# Side-chain edits in a minibinder against a PadR-family domain

The target was a Bacillota transcription regulator, a PadR N-terminal domain-containing protein.

Target sequence: MPADVRRVLDLSKLSGRLLLRGLLPYYVMTLLQDGPKYGNQIAGCIERETRGKWKPSPGTLYPLLRRLVRAGVVEEQGGPPAGGRPTRLYRLTPAGEEVLAELRHQIRPMLEETIHLLQTHLARFPD

Starting binder: DDEEELERRFEATLLALIEARRERRAARGRRDPDIERRIARLRRLYERLFQLAVRFILRKAQQ

Predicted starting complex, target first:
């Protein structure tokens, strides 16, 4: 596909965050399925996979992580913050793996339908 | 403004669904009609918000 056509349909004008924001808890759990991560690593993964279009702020990401931890689907490990570093390692719990599998059953078809719909519309934009 | 509120509602709905599904699993197979109704409602709401987000993207793509 020509790069100029892709650029015209770039979601940056839509603040590509709308759909990503609605998927963010699911995506965070999916990232943790690959192994434990620090919060800044999670944000970095999202920034990289959106090709620089979005890096969730600490004000977005950490409240989300706190709710996932409180729900028992994610757990955190980290030392006291004391002026040192701060880093809290997040990981998916066994209950989180099970919840993620259930979510995936709902979300995967929705994503596949969306991809199909977007591809169909791209084919109808000859200019 | 309106988009930011939609973003927050969209995320919050999925979080609520995650929490409800975790709560159901903690019940260890016991069916609780209240939890089941809540999950069903949250799934439908999430799907509707997802569809709205997709339509928003498609509208912008036409411009």
């Amino acid at each position: 596909m020509p790069a100029d056509v892709r650029r015209v349909l770039d979601l940056s004008k839509l603040s590509g965050r709308l759909l990503l924001r609605g998927l963010l808890p699911y995506y965070v759990m999916t990232l943790l399925q690959d192994g434990p991560k620090y919060g800044n690593q999670i944000a970095g993964c999202i920034e990289r996979e959106t090709r620089g279009k979005w890096k969730p702020s600490p004000g977005t990401l950490y409240p989300l992580l706190r709710r996932l931890v409180r729900a028992g689907v994610v757990e955190e490990q980290g030392g006291p913050p004391a002026g040192g570093r701060p880093t809290r390692l997040y990981r998916l719990t066994p209950a989180g793996e099970e919840v993620l599998a259930e979510l995936r059953h709902q979300i995967r078809p929705m994503l596949e339908e969306t991809i199909h719909l977007l591809q169909t519309h791209l084919a109808r934009f000859p200019d | 403004d309106d988009e930011e509120e939609l973003e927050r509602r969209f995320e919050a709905t999925l979080l609520a669904l995650i929490e409800a599904r975790r709560e159901r699993r903690a019940a260890r197979g016991r069916r609780d009609p209240d939890i089941e109704r809540r999950i069903a409602r949250l799934r439908r709401l999430y799907e509707r918000l997802f569809q709205l987000a997709v339509r928003f993207i498609l509208r912008k793509a036409q411009q």

All structures and outcomes were computed, and none was confirmed by experiment.

## 1. Candidate I18V/Y46L/V54G

In silico, I18V/Y46L/V54G lowered affinity relative to the starting design, which remained the baseline. In the binder's first helix, V18 no longer reached target L68. In the second, L46 lost tyrosine's hydrogen bond to the target G22 backbone and its packing against target I107, while G54 only grazed target T114. Each smaller side chain plausibly left a gap.

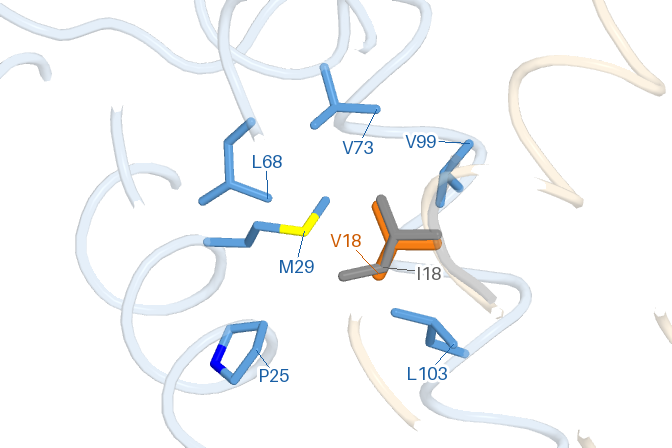
I18V near target M29, L68 and V73, with the old side chain gray, the new one orange and target residues blue. Throughout, dashed lines are the polar contacts of just the one model drawn; a bond that most other predictions lack is treated as absent in the text.

## 2. Candidate R8G/L14Y/Y46T

The R8G/L14Y/Y46T variant was predicted to bind far less tightly than the baseline. Binder R8 had made little contact, making the other edits likelier causes. Y14 traded target P25 and Y26 for L103 and I107. T46 hydrogen-bonded to target Q106 but surrendered the bond to G22 and all of tyrosine's packing.

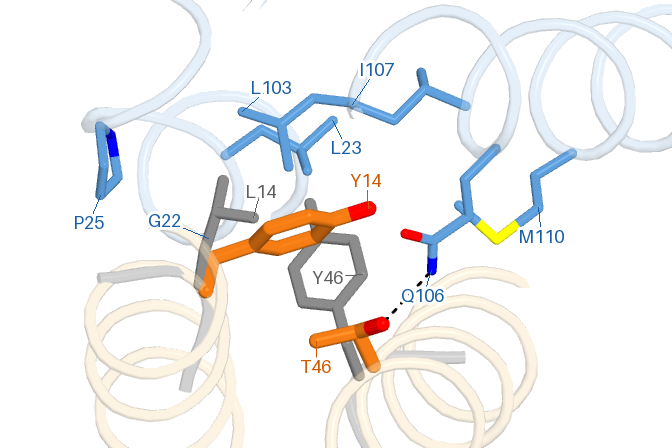
L14Y and Y46T near target G22, L23, P25 and Q106.

## 3. Candidate L15F/E19N/F50M

With L15F/E19N/F50M, predicted binding went down. In the first helix, F15 kept leucine's partners, but neutral N19 lost the salt bridge to target R67. In the second, M50 retained target L23 and M110 but lost L19 and L111, suggesting that a flexible chain filled this hydrophobic site less well than a ring.

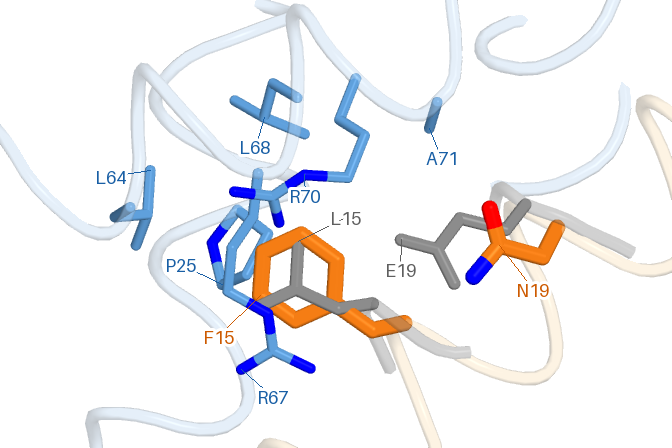
L15F and E19N near target L64, R67 and L68.

## 4. Candidate E7Q/L15F/F56K

In silico, E7Q/L15F/F56K left affinity about unchanged, and the baseline stood. Q7 still packed against target L18 and R21 without its salt bridge, and K56 gave up target L14, so both interactions appeared dispensable. F15 again preserved leucine's contacts, pointing to the other edits as the source of the previous candidate's decline.

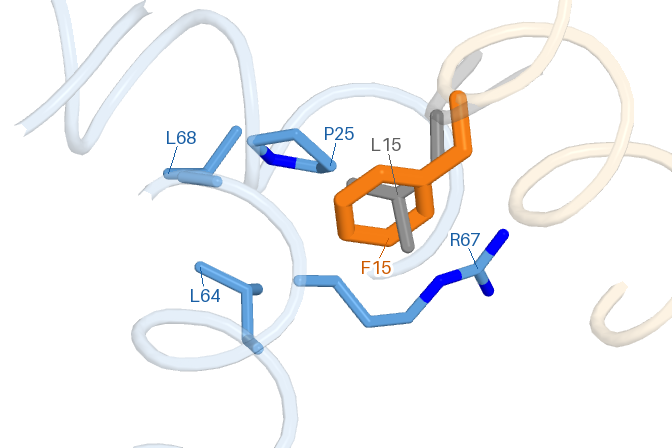
L15F near target P25, L64, R67 and L68.

## 5. Candidate E3M/R8Q/E19D

The E3M/R8Q/E19D variant was expected to bind about as tightly as the baseline and was not adopted. Near the binder's N-terminus, M3 gained packing against target L18, while Q8, like arginine, scarcely met target R21. D19 kept the salt bridge to target R67, suggesting that charge mattered more there than length.

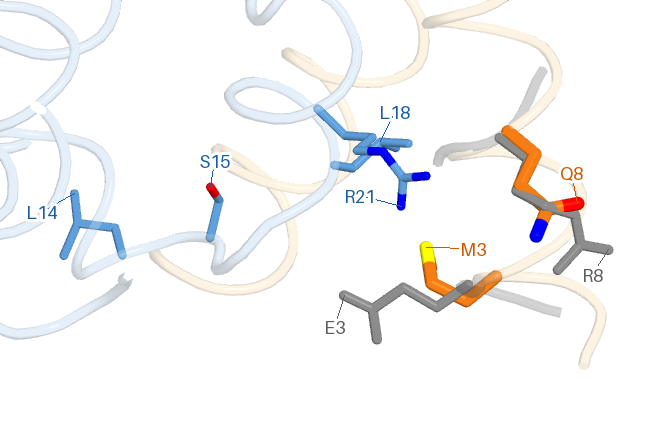
E3M and R8Q near target L14, L18 and R21.

## 6. Candidate F10I/L14V/I18T

Modelled binding fell sharply with F10I/L14V/I18T. Along the first helix, I10 lost target L18 and L19, and V14 exchanged target L23 and Y26 for L103. Polar T18 kept only V73 of a hydrophobic target pocket also lined by M29, L68 and L103. This combined thinning probably explained the drop.

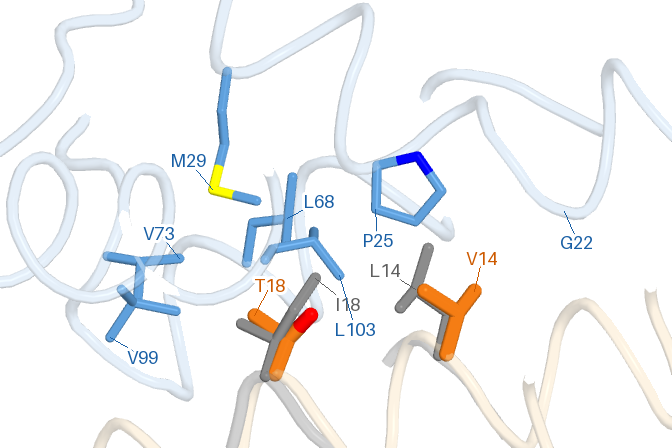
I18T and L14V near target P25, M29, V73 and L103.

## 7. Candidate L14P/F50L/I57V

In silico, L14P/F50L/I57V greatly lowered affinity. P14 packed only against target P25, and proline, lacking a backbone NH, may also have distorted the first helix. L50 kept target M110 but lost L19, L23 and L111, while V57 shifted from target L19 to L14.

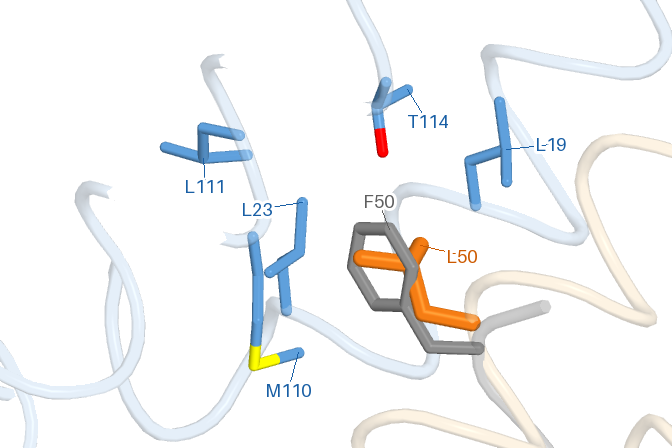
F50L near target L19, L23, M110 and L111.

## 8. Candidate E7I/F10E/Y46F

The E7I/F10E/Y46F variant was predicted to bind far more weakly than the baseline. No reliable bound arrangement emerged, so its contacts could not be read. Chemically, E10 put a charge where phenylalanine had met target L18 and L19, F46 lacked tyrosine's hydroxyl, and I7 could not form a salt bridge with target R21.

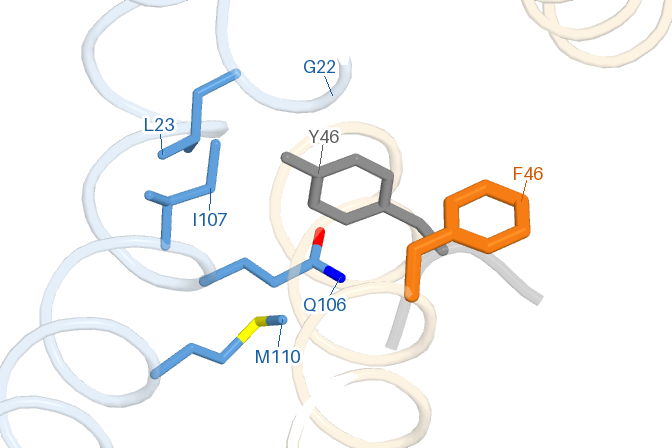
Y46F, with the variant superimposed on the baseline pose, near target G22, I107 and M110.

## 9. Candidate L15M/Y46F/E47F

Predicted binding dropped steeply with L15M/Y46F/E47F. M15 lost target L64, and F47 met target M110 as glutamate had. F46 packed against target L23, Q106, I107 and M110 but could not hydrogen-bond to the G22 backbone. A large decline despite this ample packing implicated the missing hydroxyl, although the edit was not isolated.

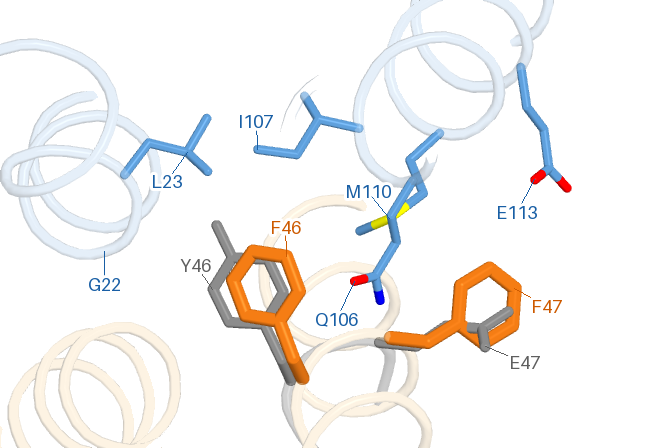
Y46F and E47F near target G22, Q106, I107 and M110.

## 10. Candidate L14I/A53W/F56M

In silico, L14I/A53W/F56M reduced affinity. I14 retained target P25 but lost L23 and Y26, suggesting that branching close to the backbone fitted this site poorly. In the second helix, bulky W53 found no partner beyond target L18, which alanine had already reached, and M56 made no lasting contact.

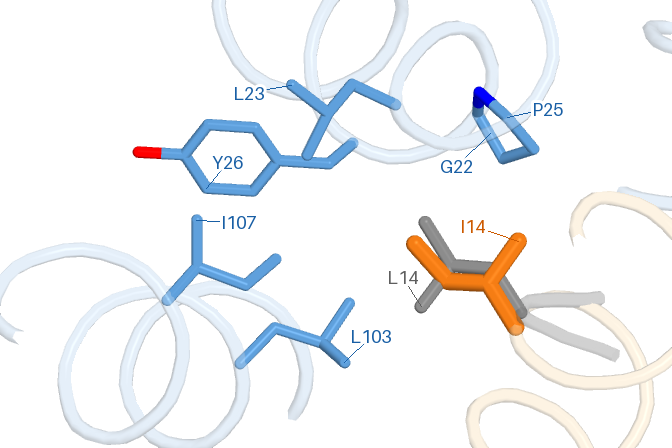
L14I near target L23, P25 and Y26.

## 11. Candidate E11S/I18V/I57L

The E11S/I18V/I57L variant was expected to bind less tightly than the baseline. Short S11 lost the salt bridge to target R21 and packing against P25, while V18 held only target V73. L57 added target L14 to its contact with L19, which apparently did not offset the first helix's losses.

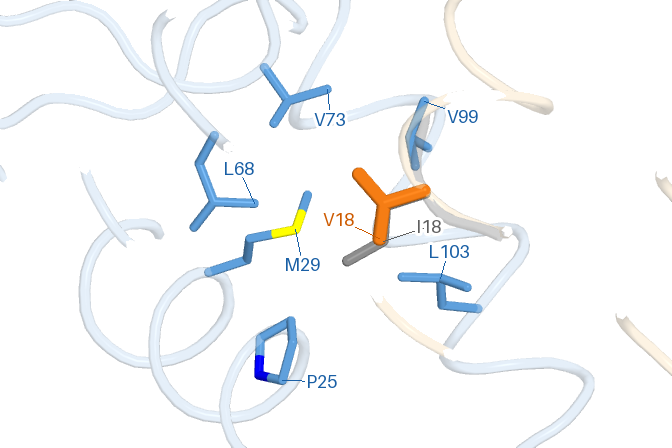
I18V near target M29, L68, V73 and L103.

## 12. Candidate E11R/E19D/R25M

Computed binding held roughly steady with E11R/E19D/R25M, leaving the baseline in place. R11 replaced the salt bridge to target R21 with a hydrogen bond to its backbone and still packed against P25. D19 stayed paired with target R67. M25 lost salt bridges to target E98 and E102 but packed against A95 and E98. Neither position 11 nor 25 seemed to require its original charge.

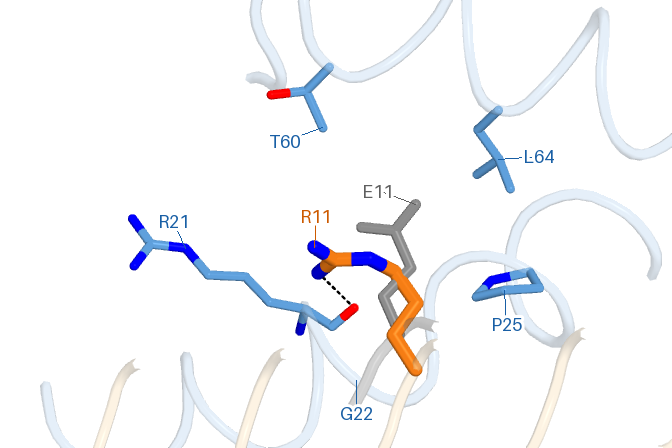
E11R near target R21, G22 and P25.

## 13. Candidate A12E/R25V/F50W

In silico, A12E/R25V/F50W raised affinity, and all three edits entered the baseline. W50 kept phenylalanine's hydrophobic partners and added packing and a hydrogen bond with target T114, as its larger ring and indole NH allowed. E12 formed a salt bridge with target R67 where alanine had made no steady contact. V25 packed against target A95 and E98, much as methionine had, leaving W50 and E12 the likelier contributors.

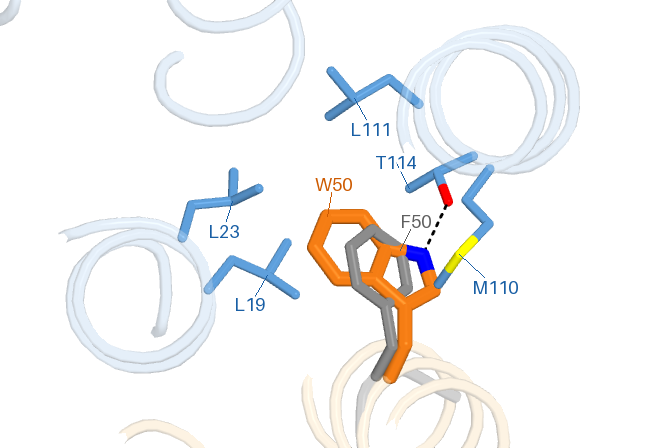
F50W near target L19, L23, M110, L111 and T114.

## 14. Candidate L15I/Q51R/I57V

The L15I/Q51R/I57V variant was predicted to bind about as tightly as the new baseline and was not retained. I15 lost target L68, V57 lost target S15 while keeping S12 and L19, and R51 only brushed target E113. Positions 15 and 57 thus appeared to tolerate modest hydrophobic changes.

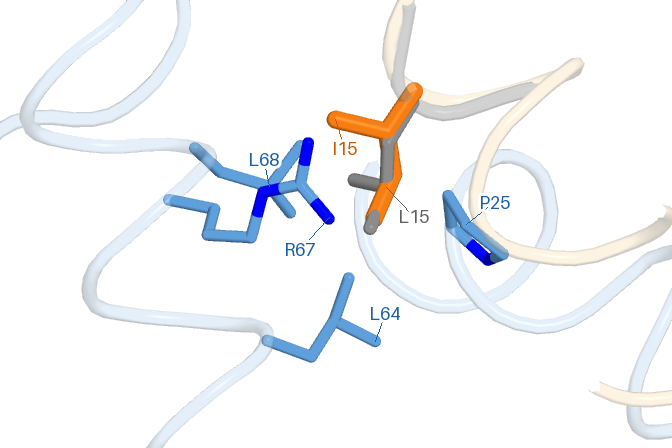
L15I near target P25, L64, R67 and L68.

## 15. Candidate I18F/R22N/Y46F

With I18F/R22N/Y46F, modelled binding fell markedly. F18 gained target P25 and V99 but lost V73. N22 gave up packing against target V73 and A95, and its hydrogen bond moved from the backbone of G72 to that of A71. F46 again lacked the bond to target G22, a recurring suspect, though binder E7 and E11 also lost their salt bridges to target R21.

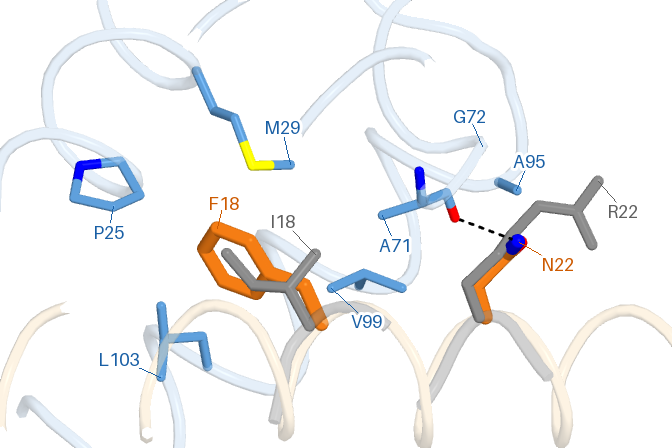
I18F and R22N near target M29, A71, G72 and L103.

## 16. Candidate F10V/E11Y/R22A

In silico, F10V/E11Y/R22A increased affinity, and all three edits were carried forward. Y11 gave up the salt bridge to target R21 but packed against R21, P25 and L64. V10 retained only target G22, and A22 met only target A71. Since both smaller residues shed contacts, the aromatic packing of Y11 was the most plausible, though unisolated, source of the gain.

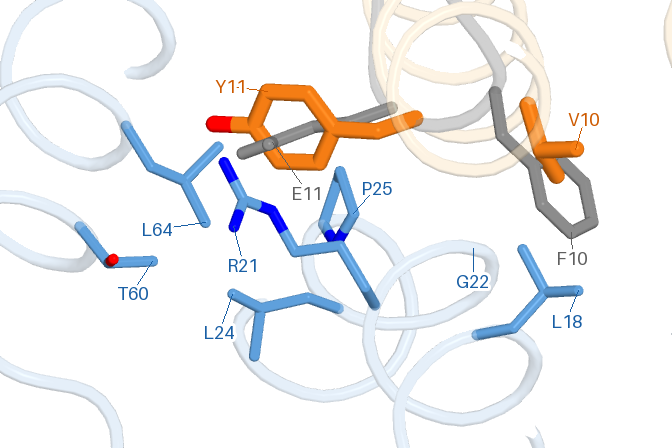
E11Y and F10V near target R21, G22, P25 and L64.

## The resulting design and the target's preferences

The best design, F10V/E11Y/A12E/R22A/R25V/F50W, had a confidently modelled interface and was predicted to bind more tightly than the start.

Final binder: DDEEELERRVYETLLALIEARAERVAARGRRDPDIERRIARLRRLYERLWQLAVRFILRKAQQ

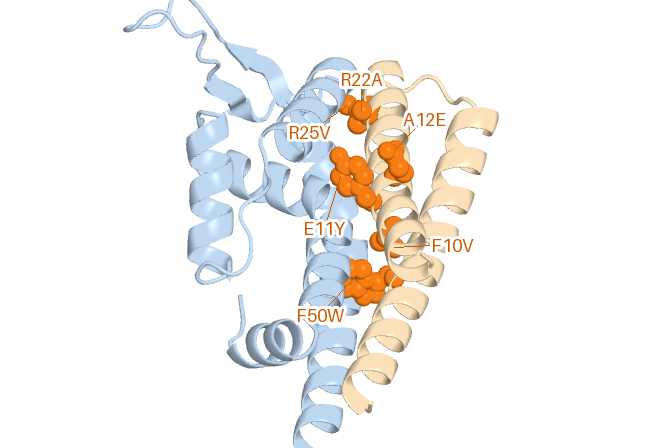
The final complex, with the target pale blue, the binder pale orange and side chains differing from the start as orange spheres.

Although edits were never tested singly, the predictions favored a hydrophobic interface carried by binder L14, I18, Y46 and W50. L14 lay against target L23 and P25, and I18 occupied the pocket of target M29, L68, V73 and L103. Y46 hydrogen-bonded to the target G22 backbone, while W50 combined broad packing with a hydrogen bond to target T114. Every candidate replacing L14, I18 or Y46 fared worse, as did those with a non-aromatic residue at position 50.

Around this core, the predictions favored tyrosine at binder position 11, against target P25 and L64, and acidic residues at 12 and 19, facing target R67. Position 15 accepted several hydrophobic side chains, and positions 10, 22 and 25 accommodated small nonpolar ones. The changes to avoid were shrinking the core residues, introducing proline at 14, placing polar or charged groups at 18 or 10, and removing the hydroxyl of Y46.